How does a protein grip a surface where an aromatic ring and aliphatic side chains lie among charged groups and backbone that can hydrogen-bond to water? Covering the nonpolar parts is favorable, but any polar group stripped of its water needs a new partner. This is the problem that a DUF2007 domain-containing protein from Brevibacillus poses to our binder, a nanobody.

The target sequence: MEKSLYFVVSWADAKQYSDALKKLGIEHIIETPEEIPSLVPGELAFVFPSLPVRIYAKVRTLFSHNGKRY

The starting nanobody: EVQLVESGGGLVQPGGSLTLSCAASGSVFNIFAMAWYRQAPGKKRELVAGITNKGIALYMDSVKGRFTISRDNAKNSVYLQMNSLRAEDTAVYYCTALQISSSGTSLALYWGQGTLVTVSS

This is the structural model for those sequences.
Amino acid sequence: MEKSLYFVVSWADAKQYSDALKKLGIEHIIETPEEIPSLVPGELAFVFPSLPVRIYAKVRTLFSHNGKRY
Amino acid sequence: EVQLVESGGGLVQPGGSLTLSCAASGSVFNIFAMAWYRQAPGKKRELVAGITNKGIALYMDSVKGRFTISRDNAKNSVYLQMNSLRAEDTAVYYCTALQISSSGTSLALYWGQGTLVTVSS
Repeated sequence: MEKSLYFVVSWADAKQYSDALKKLGIEHIIETPEEIPSLVPGELAFVFPSLPVRIYAKVRTLFSHNGKRY
Repeated sequence: EVQLVESGGGLVQPGGSLTLSCAASGSVFNIFAMAWYRQAPGKKRELVAGITNKGIALYMDSVKGRFTISRDNAKNSVYLQMNSLRAEDTAVYYCTALQISSSGTSLALYWGQGTLVTVSS
């Protein structure tokens, strides 16, 4: 999977986002400060490829942010 | 499957110290990133400190210089040394463990039951 954008969440919220993305069938991977050094331990990132506009709109709504460029 | 059991909580006076311990049961402790969260009454659970599986520690600003996270992979344990305790540190402290599959497609996240720390005169 190419890596285009990511959204940072705390571990406390991670399961709800993981479950929601799986329910929506949206391709992603999960990364930690080891892959993204700007993260704080206790945070993780949901990483996405380039997304079609419809899918990006769903992802932006889910996270309530535009995300960060990978 | 991983189970996490915290210990070391209690009542301590302001300026005092406590060491929290978290013992993990399970096969592969050395691949987990570990963290401590805390939750004060009426507040959201918040990150305190984290430590990567390779031993790199990071701290929230509110605890830097006062708290130290460490891990002992031989004992399947993570520790939180808390010094110069303040009333605002009063909370239930939770140990948590995270593993991401090598492909990045699977999340395993575990929480302990918590240990109460009360800082009061």

All structures and outcomes here are computed predictions, plausible but untested by experiment. Numbering runs sequentially along each chain and follows no antibody scheme.

At the start, the binder surrounds target Trp11 with Ala33 and Ala35 of CDR1, framework Tyr37, and Thr96, Leu98 and Leu109 of CDR3. CDR3 also reaches Ala14 on a target helix and Ile30 on a strand, while CDR2 meets the target loop around Pro41. Each variant is built on the best design so far, and its mutations are kept only if it ranks higher.

Q: What do L98I and L107R, both in CDR3, do to predicted affinity?

A: They lower it. Binder Leu98 lies against target Trp11 and Leu44, and binder Leu107 against target Ala14 and Ile30, but the variant has no reliable pose. Either the altered branching or the new charge could be responsible.

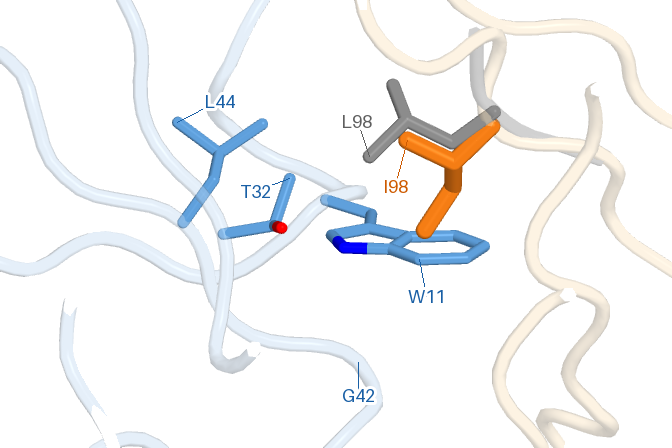
L98I on the earlier pose, with the old side chain gray, the new one orange, and target Trp11, Thr32, Gly42 and Leu44 blue. These views use one predicted model apiece and draw its polar contacts as dashes; a bond that most other predictions lack is treated as absent in the text.

Q: Is modelled binding better after I56S in CDR2 and A108F in CDR3, or not?

A: Better, yes, and both are carried forward. Binder Ile56 only grazes target Pro41, and neither its serine replacement nor either residue at binder position 108 holds a lasting contact. The contacts do not explain this gain.

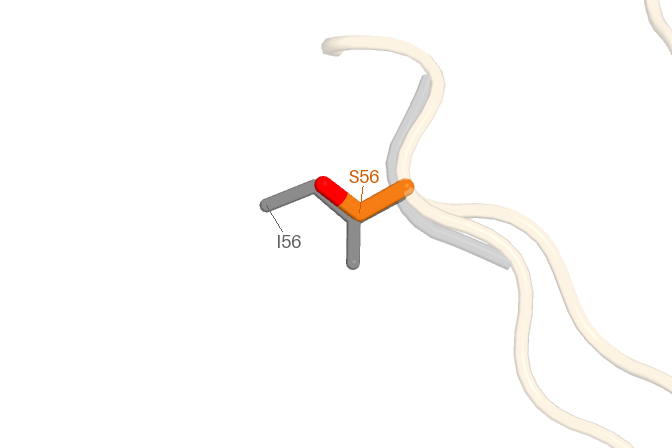
I56S on the new pose, with no target residue near enough to draw.

Q: Is the L58V variant predicted to be a stronger binder than the best design so far, or a weaker one?

A: A weaker one. This CDR2 position still touches target Pro41, but the binder shifts, parting its Leu109 from target Trp11 and its Trp111 from target Ala12. The shorter valine may keep its own contact at the expense of distant ones.

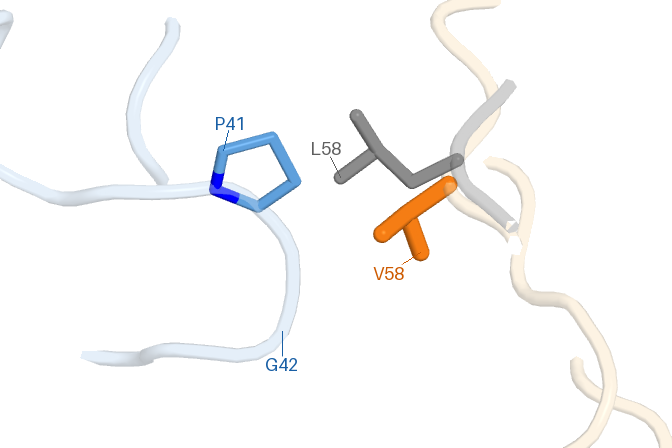
L58V on the new pose, beside target Pro41 and Gly42.

Q: With G104T and L107R in CDR3, is the nanobody expected to bind less well?

A: Yes, far less well. Binder Gly104 makes a backbone-to-backbone hydrogen bond with target Ile30, the same residue that binder Leu107 covers. The variant cannot be placed with confidence, perhaps because both holds on that strand are disturbed.

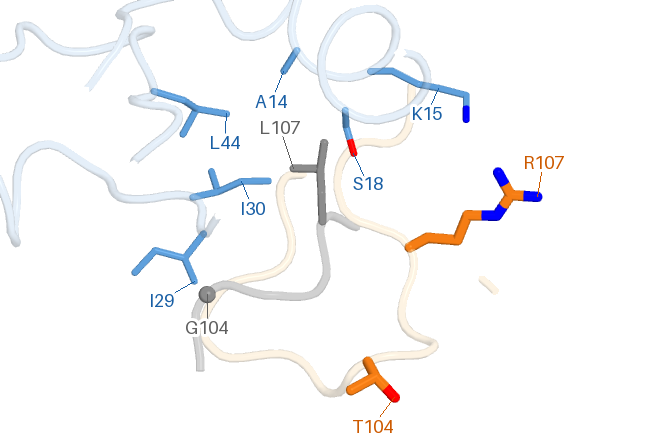
G104T and L107R on the earlier pose, near target Ala14, Lys15 and Ile30.

Q: Tell me what L107M alone does to computed affinity.

A: It lowers it. Methionine keeps leucine's contacts with target Ala14 and Ile30, and binder Lys54 even gains a salt bridge to target Glu34, so the contacts leave the loss unexplained. Possibly the flexible methionine costs more to hold still.

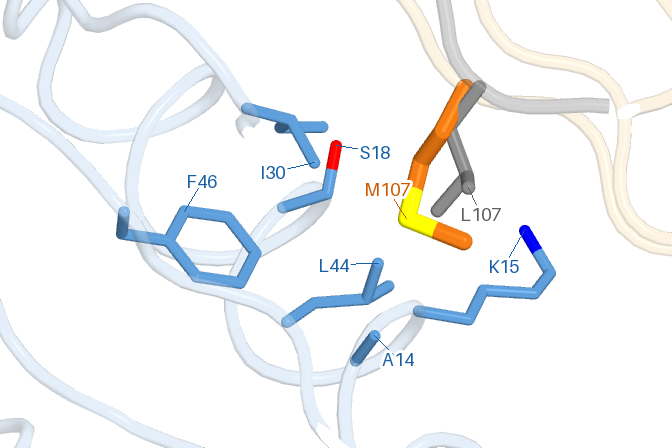
L107M among target Ala14, Ser18, Ile30 and Leu44.

Q: Does L98G improve predicted binding, or not?

A: No, it makes it far worse. Glycine removes the CDR3 side chain that touches target Trp11 and Leu44, and no dependable pose remains. Since this mutation stands alone, it suggests that the leucine's packing matters greatly, though glycine may also loosen the loop.

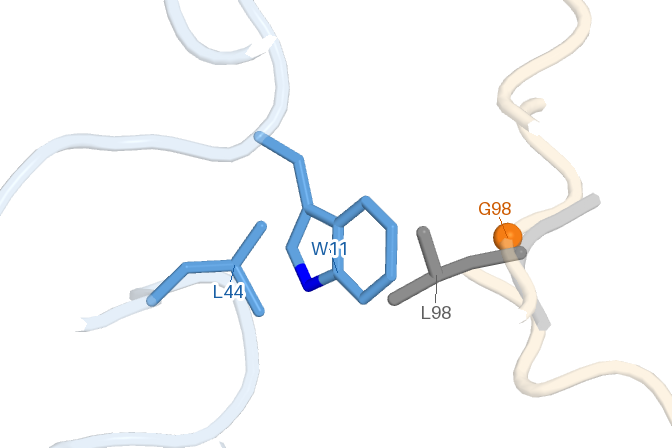
L98G beside target Trp11 and Leu44.

Q: Do I100W and L107E in CDR3 give a stronger modelled binder, or a weaker one?

A: A much weaker one. Both original side chains rest on target Ile30, and the variant finds no clear way to sit. A bulky indole may crowd this patch, and a carboxylate would be costly to bury there, but we cannot separate the effects.

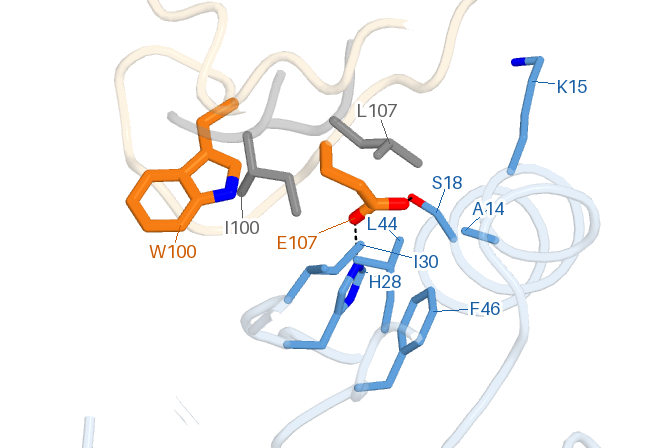
I100W and L107E near target Ala14, His28, Ile30 and Leu44.

Q: Is the variant with L58N and I100L predicted to bind less well than the best design so far?

A: Yes, less well. Binder Asn58 stays against target Pro41 and adds a hydrogen bond to its backbone, while binder Leu100 still meets target Ile30. Other contacts appear, including the salt bridge to target Glu34, but binder Tyr37 and Thr96 leave target Trp11. That loss may outweigh the gains here.

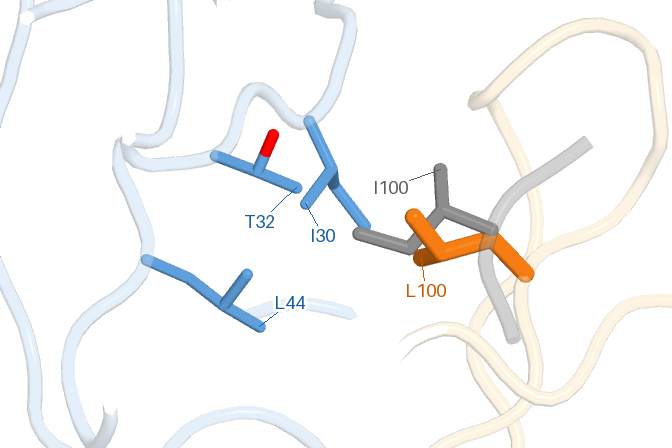
I100L beside target Ile30, Thr32 and Leu44.

Q: What happens to expected affinity with L98F and G104L?

A: It falls sharply. The original residues supply packing against target Trp11 and Leu44 and the backbone bond to target Ile30, whereas the variant's placement is uncertain. Both replacements are larger, so crowding at either site is plausible.

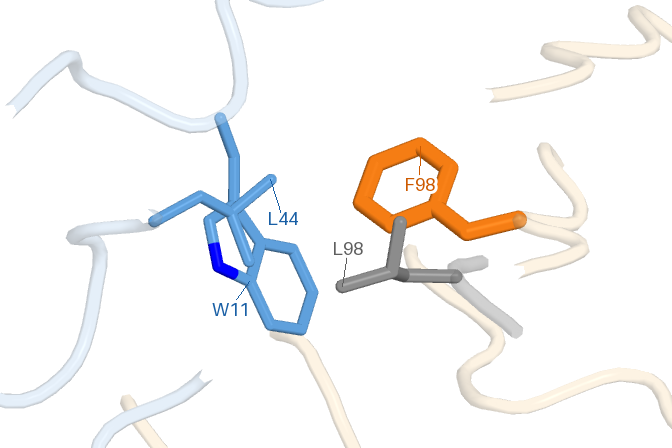
L98F beside target Trp11 and Leu44.

Q: Is computed binding better after T96F and L107R in CDR3?

A: No, it is far worse. Binder Thr96 borders target Trp11, where a phenyl ring may not fit, and arginine again replaces the leucine on target Ala14 and Ile30. No trustworthy pose emerges, and neither mutation can be singled out.

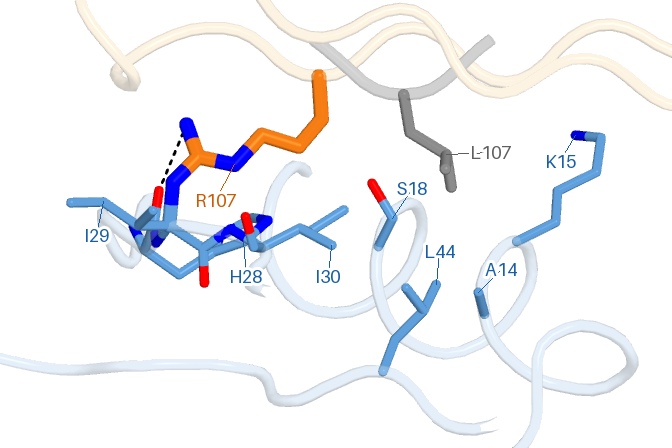
L107R among target Ala14, Lys15, Ser18 and Ile30.

Q: Which better describes the G104V variant in the predictions, a stronger binder or a weaker one?

A: A weaker one. The backbone bond to target Ile30 disappears, and valine merely brushes target Glu27 and His28. The binder moves, so that its Leu47 and Leu58 meet target Trp11 in place of its Tyr37 and Thr96. Glycine, lacking a side chain, probably lets the backbones approach closely enough to pair.

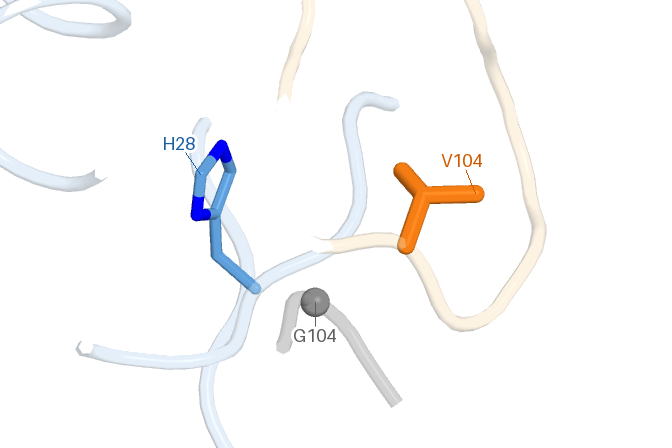
G104V on the new pose, beside target His28.

Q: Do G104N and L107R leave the modelled nanobody binding less well?

A: Yes, by a wide margin. The glycine and leucine that hold target Ile30 are again replaced, and no convincing complex forms. Asparagine can often adopt glycine-like backbone angles, but alongside the arginine that appears insufficient.

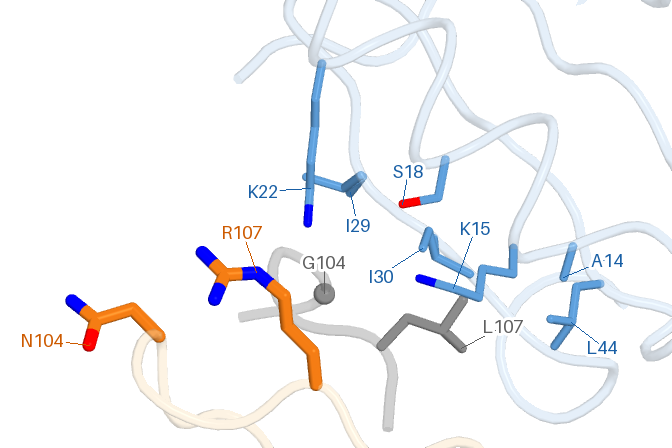
G104N and L107R on the earlier pose, near target Ala14, Lys22 and Ile30.

Q: Tell me what F32Y in CDR1 and L109F in CDR3 do to predicted affinity.

A: They raise it, and both are kept. Binder Phe32 has no stable contact, whereas tyrosine lies against target Trp11, Thr32 and Leu44. Binder position 109 trades target Trp11 for Lys15, whose methylene chain can support an aromatic ring.

The pose also changes. Binder Thr52 and Leu58 take over from Tyr37 and Thr96 on target Trp11, binder Trp111 leaves target Ala12, and binder Ser106 hydrogen-bonds to target Lys22. Broader coverage may explain the gain, but the credit belongs to the pair.

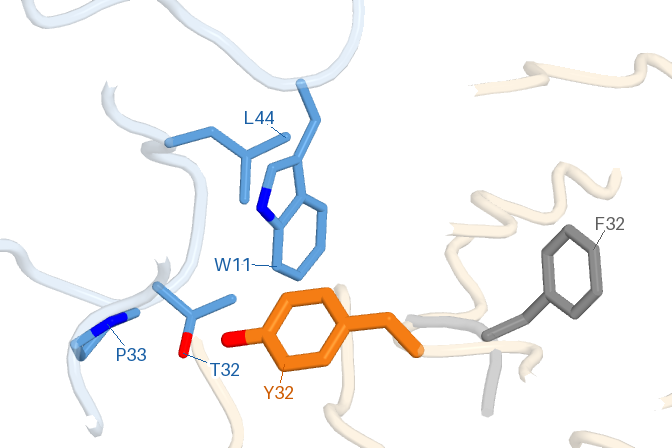
F32Y on the new pose, with target Trp11, Thr32, Pro33 and Leu44.

Q: Is binding expected to be better after G104L and T105I in CDR3, or not?

A: Not better, but far worse. These binder positions use their backbones to hydrogen-bond with target Ile30 and Lys22, respectively, and the variant has no settled pose. Bulkier side chains may prevent the loop shape those bonds require.

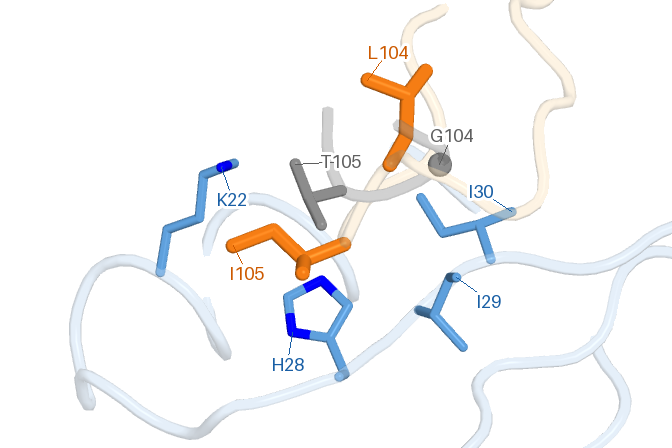
G104L and T105I on the earlier pose, near target Lys22, His28, Ile29 and Ile30.

Q: With I100V and L107W, is the computed binder stronger or weaker?

A: Much weaker. Binder Val100 keeps target Ile30 but loses Leu44, while binder Trp107 lies on target Lys22 instead of Ala14, Lys15 and Ile30. The pose shifts, and binder Tyr32 loses its packing, although binder Leu47 and Thr52 gain contacts. Tryptophan seems too large for leucine's place.

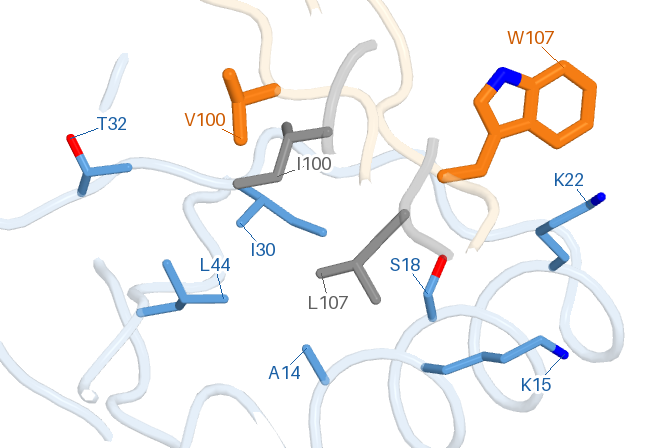
I100V and L107W near target Ala14, Lys22, Ile30 and Leu44.

Q: Is the variant with Y32W and T105I predicted to bind less well?

A: Yes, far less well. Binder Trp32 retains tyrosine's partners and adds target Pro33. However, binder Ile105 only skims target His28 and Ile29, and binder positions 105 and 106 both lose their hydrogen bonds to target Lys22. Those losses offer an explanation, though the tryptophan may contribute too.

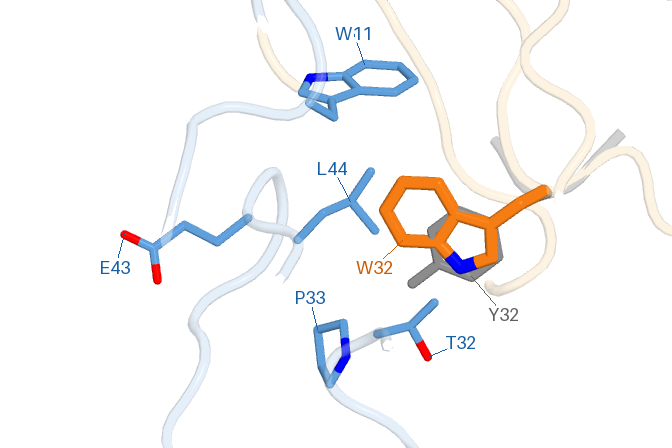
Y32W among target Trp11, Thr32, Pro33, Glu43 and Leu44.

Q: What do Y32G and L107V do to modelled affinity?

A: They lower it greatly. Binder Gly32 keeps none of tyrosine's contacts, and binder Val107 holds target Ala14 and Ile30 but no longer Lys15. Binder Phe109 also leaves that lysine, and binder Thr52 and Leu58 leave target Trp11. New hydrogen bonds from binder Thr52 and Thr105 apparently cannot repay the lost packing.

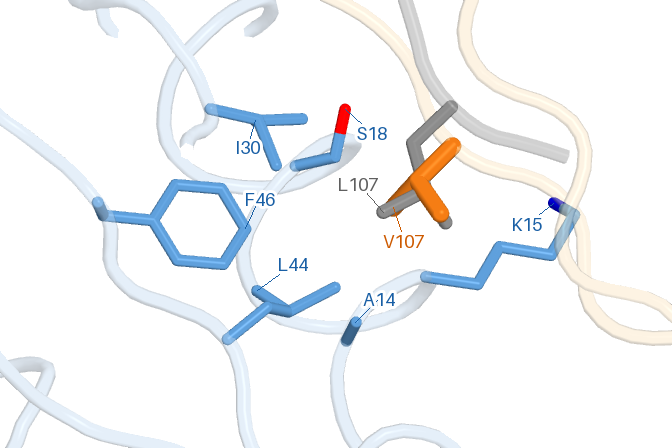
L107V among target Ala14, Lys15, Ile30 and Leu44.

Q: Is predicted binding better after A33V in CDR1, or not?

A: Better, yes, and the mutation is kept. Valine, like alanine, touches target Trp11, but offers more nonpolar surface. Binder Tyr32, Thr52 and Leu58 come off that ring, and the tyrosine settles against target Pro33 and Gly42, hydrogen-bonding to the glycine's backbone. The gain may come from valine's fit, the tyrosine's new position or both.

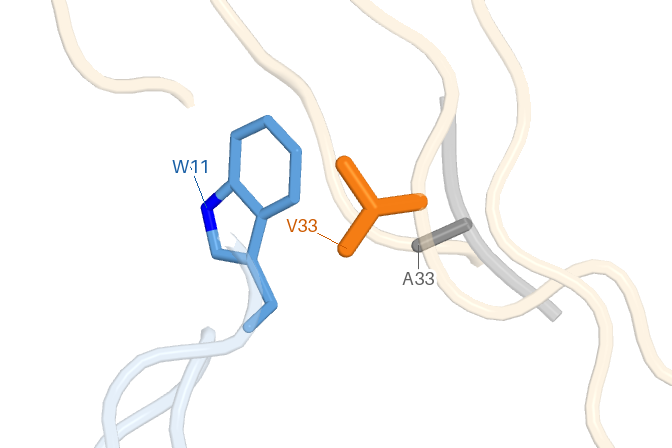
A33V beside target Trp11.

The best design overall carries F32Y, A33V, I56S, A108F and L109F. It is predicted to bind far better than the start, with a confidently modelled interface.

Its sequence: EVQLVESGGGLVQPGGSLTLSCAASGSVFNIYVMAWYRQAPGKKRELVAGITNKGSALYMDSVKGRFTISRDNAKNSVYLQMNSLRAEDTAVYYCTALQISSSGTSLFFYWGQGTLVTVSS

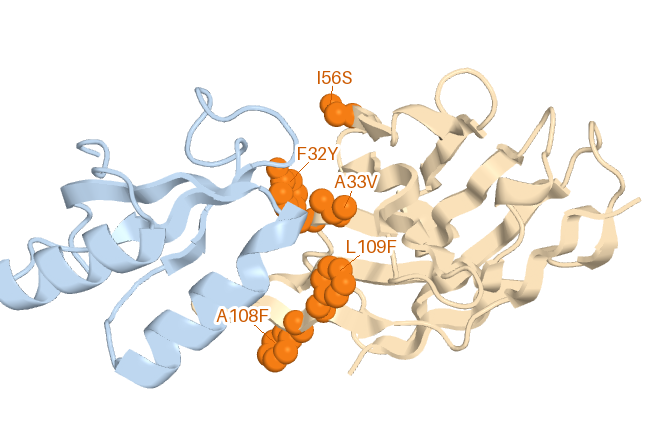
The final complex, with the target pale blue, the binder pale orange and side chains that differ from the start as orange spheres.

What, then, does this target want? The predictions favor a close nonpolar lining around target Trp11, supplied by binder Val33, Ala35, Tyr37, Leu47, Leu98 and Phe109, the last also touching target Lys15. Single mutations support valine over alanine at 33 and leucine over glycine at 98. At binder position 32 they favor tyrosine, whose ring can pack while it hydrogen-bonds to the backbone of target Gly42 and Glu43, although this position is only ever changed together with another.

Along CDR3, they favor binder Gly104 for backbone pairing with target Ile30, binder Thr105 and Ser106 for hydrogen bonds to target Lys22, and binder Leu107 to span target Ala14, Ser18, Ile30 and Leu44. In CDR2, Thr52 and Ser56 rest on target Pro41, binder Lys54 pairs with target Glu34, and leucine outranks valine at binder position 58.

The predictions argue against adding a side chain at binder position 104, stripping the one at 98, or replacing Leu107. Even methionine ranks lower there, as does every paired variant that makes this position charged, bulkier or smaller. Nor do they reward an extra hydrogen bond or salt bridge when it comes at the cost of the surrounding fit.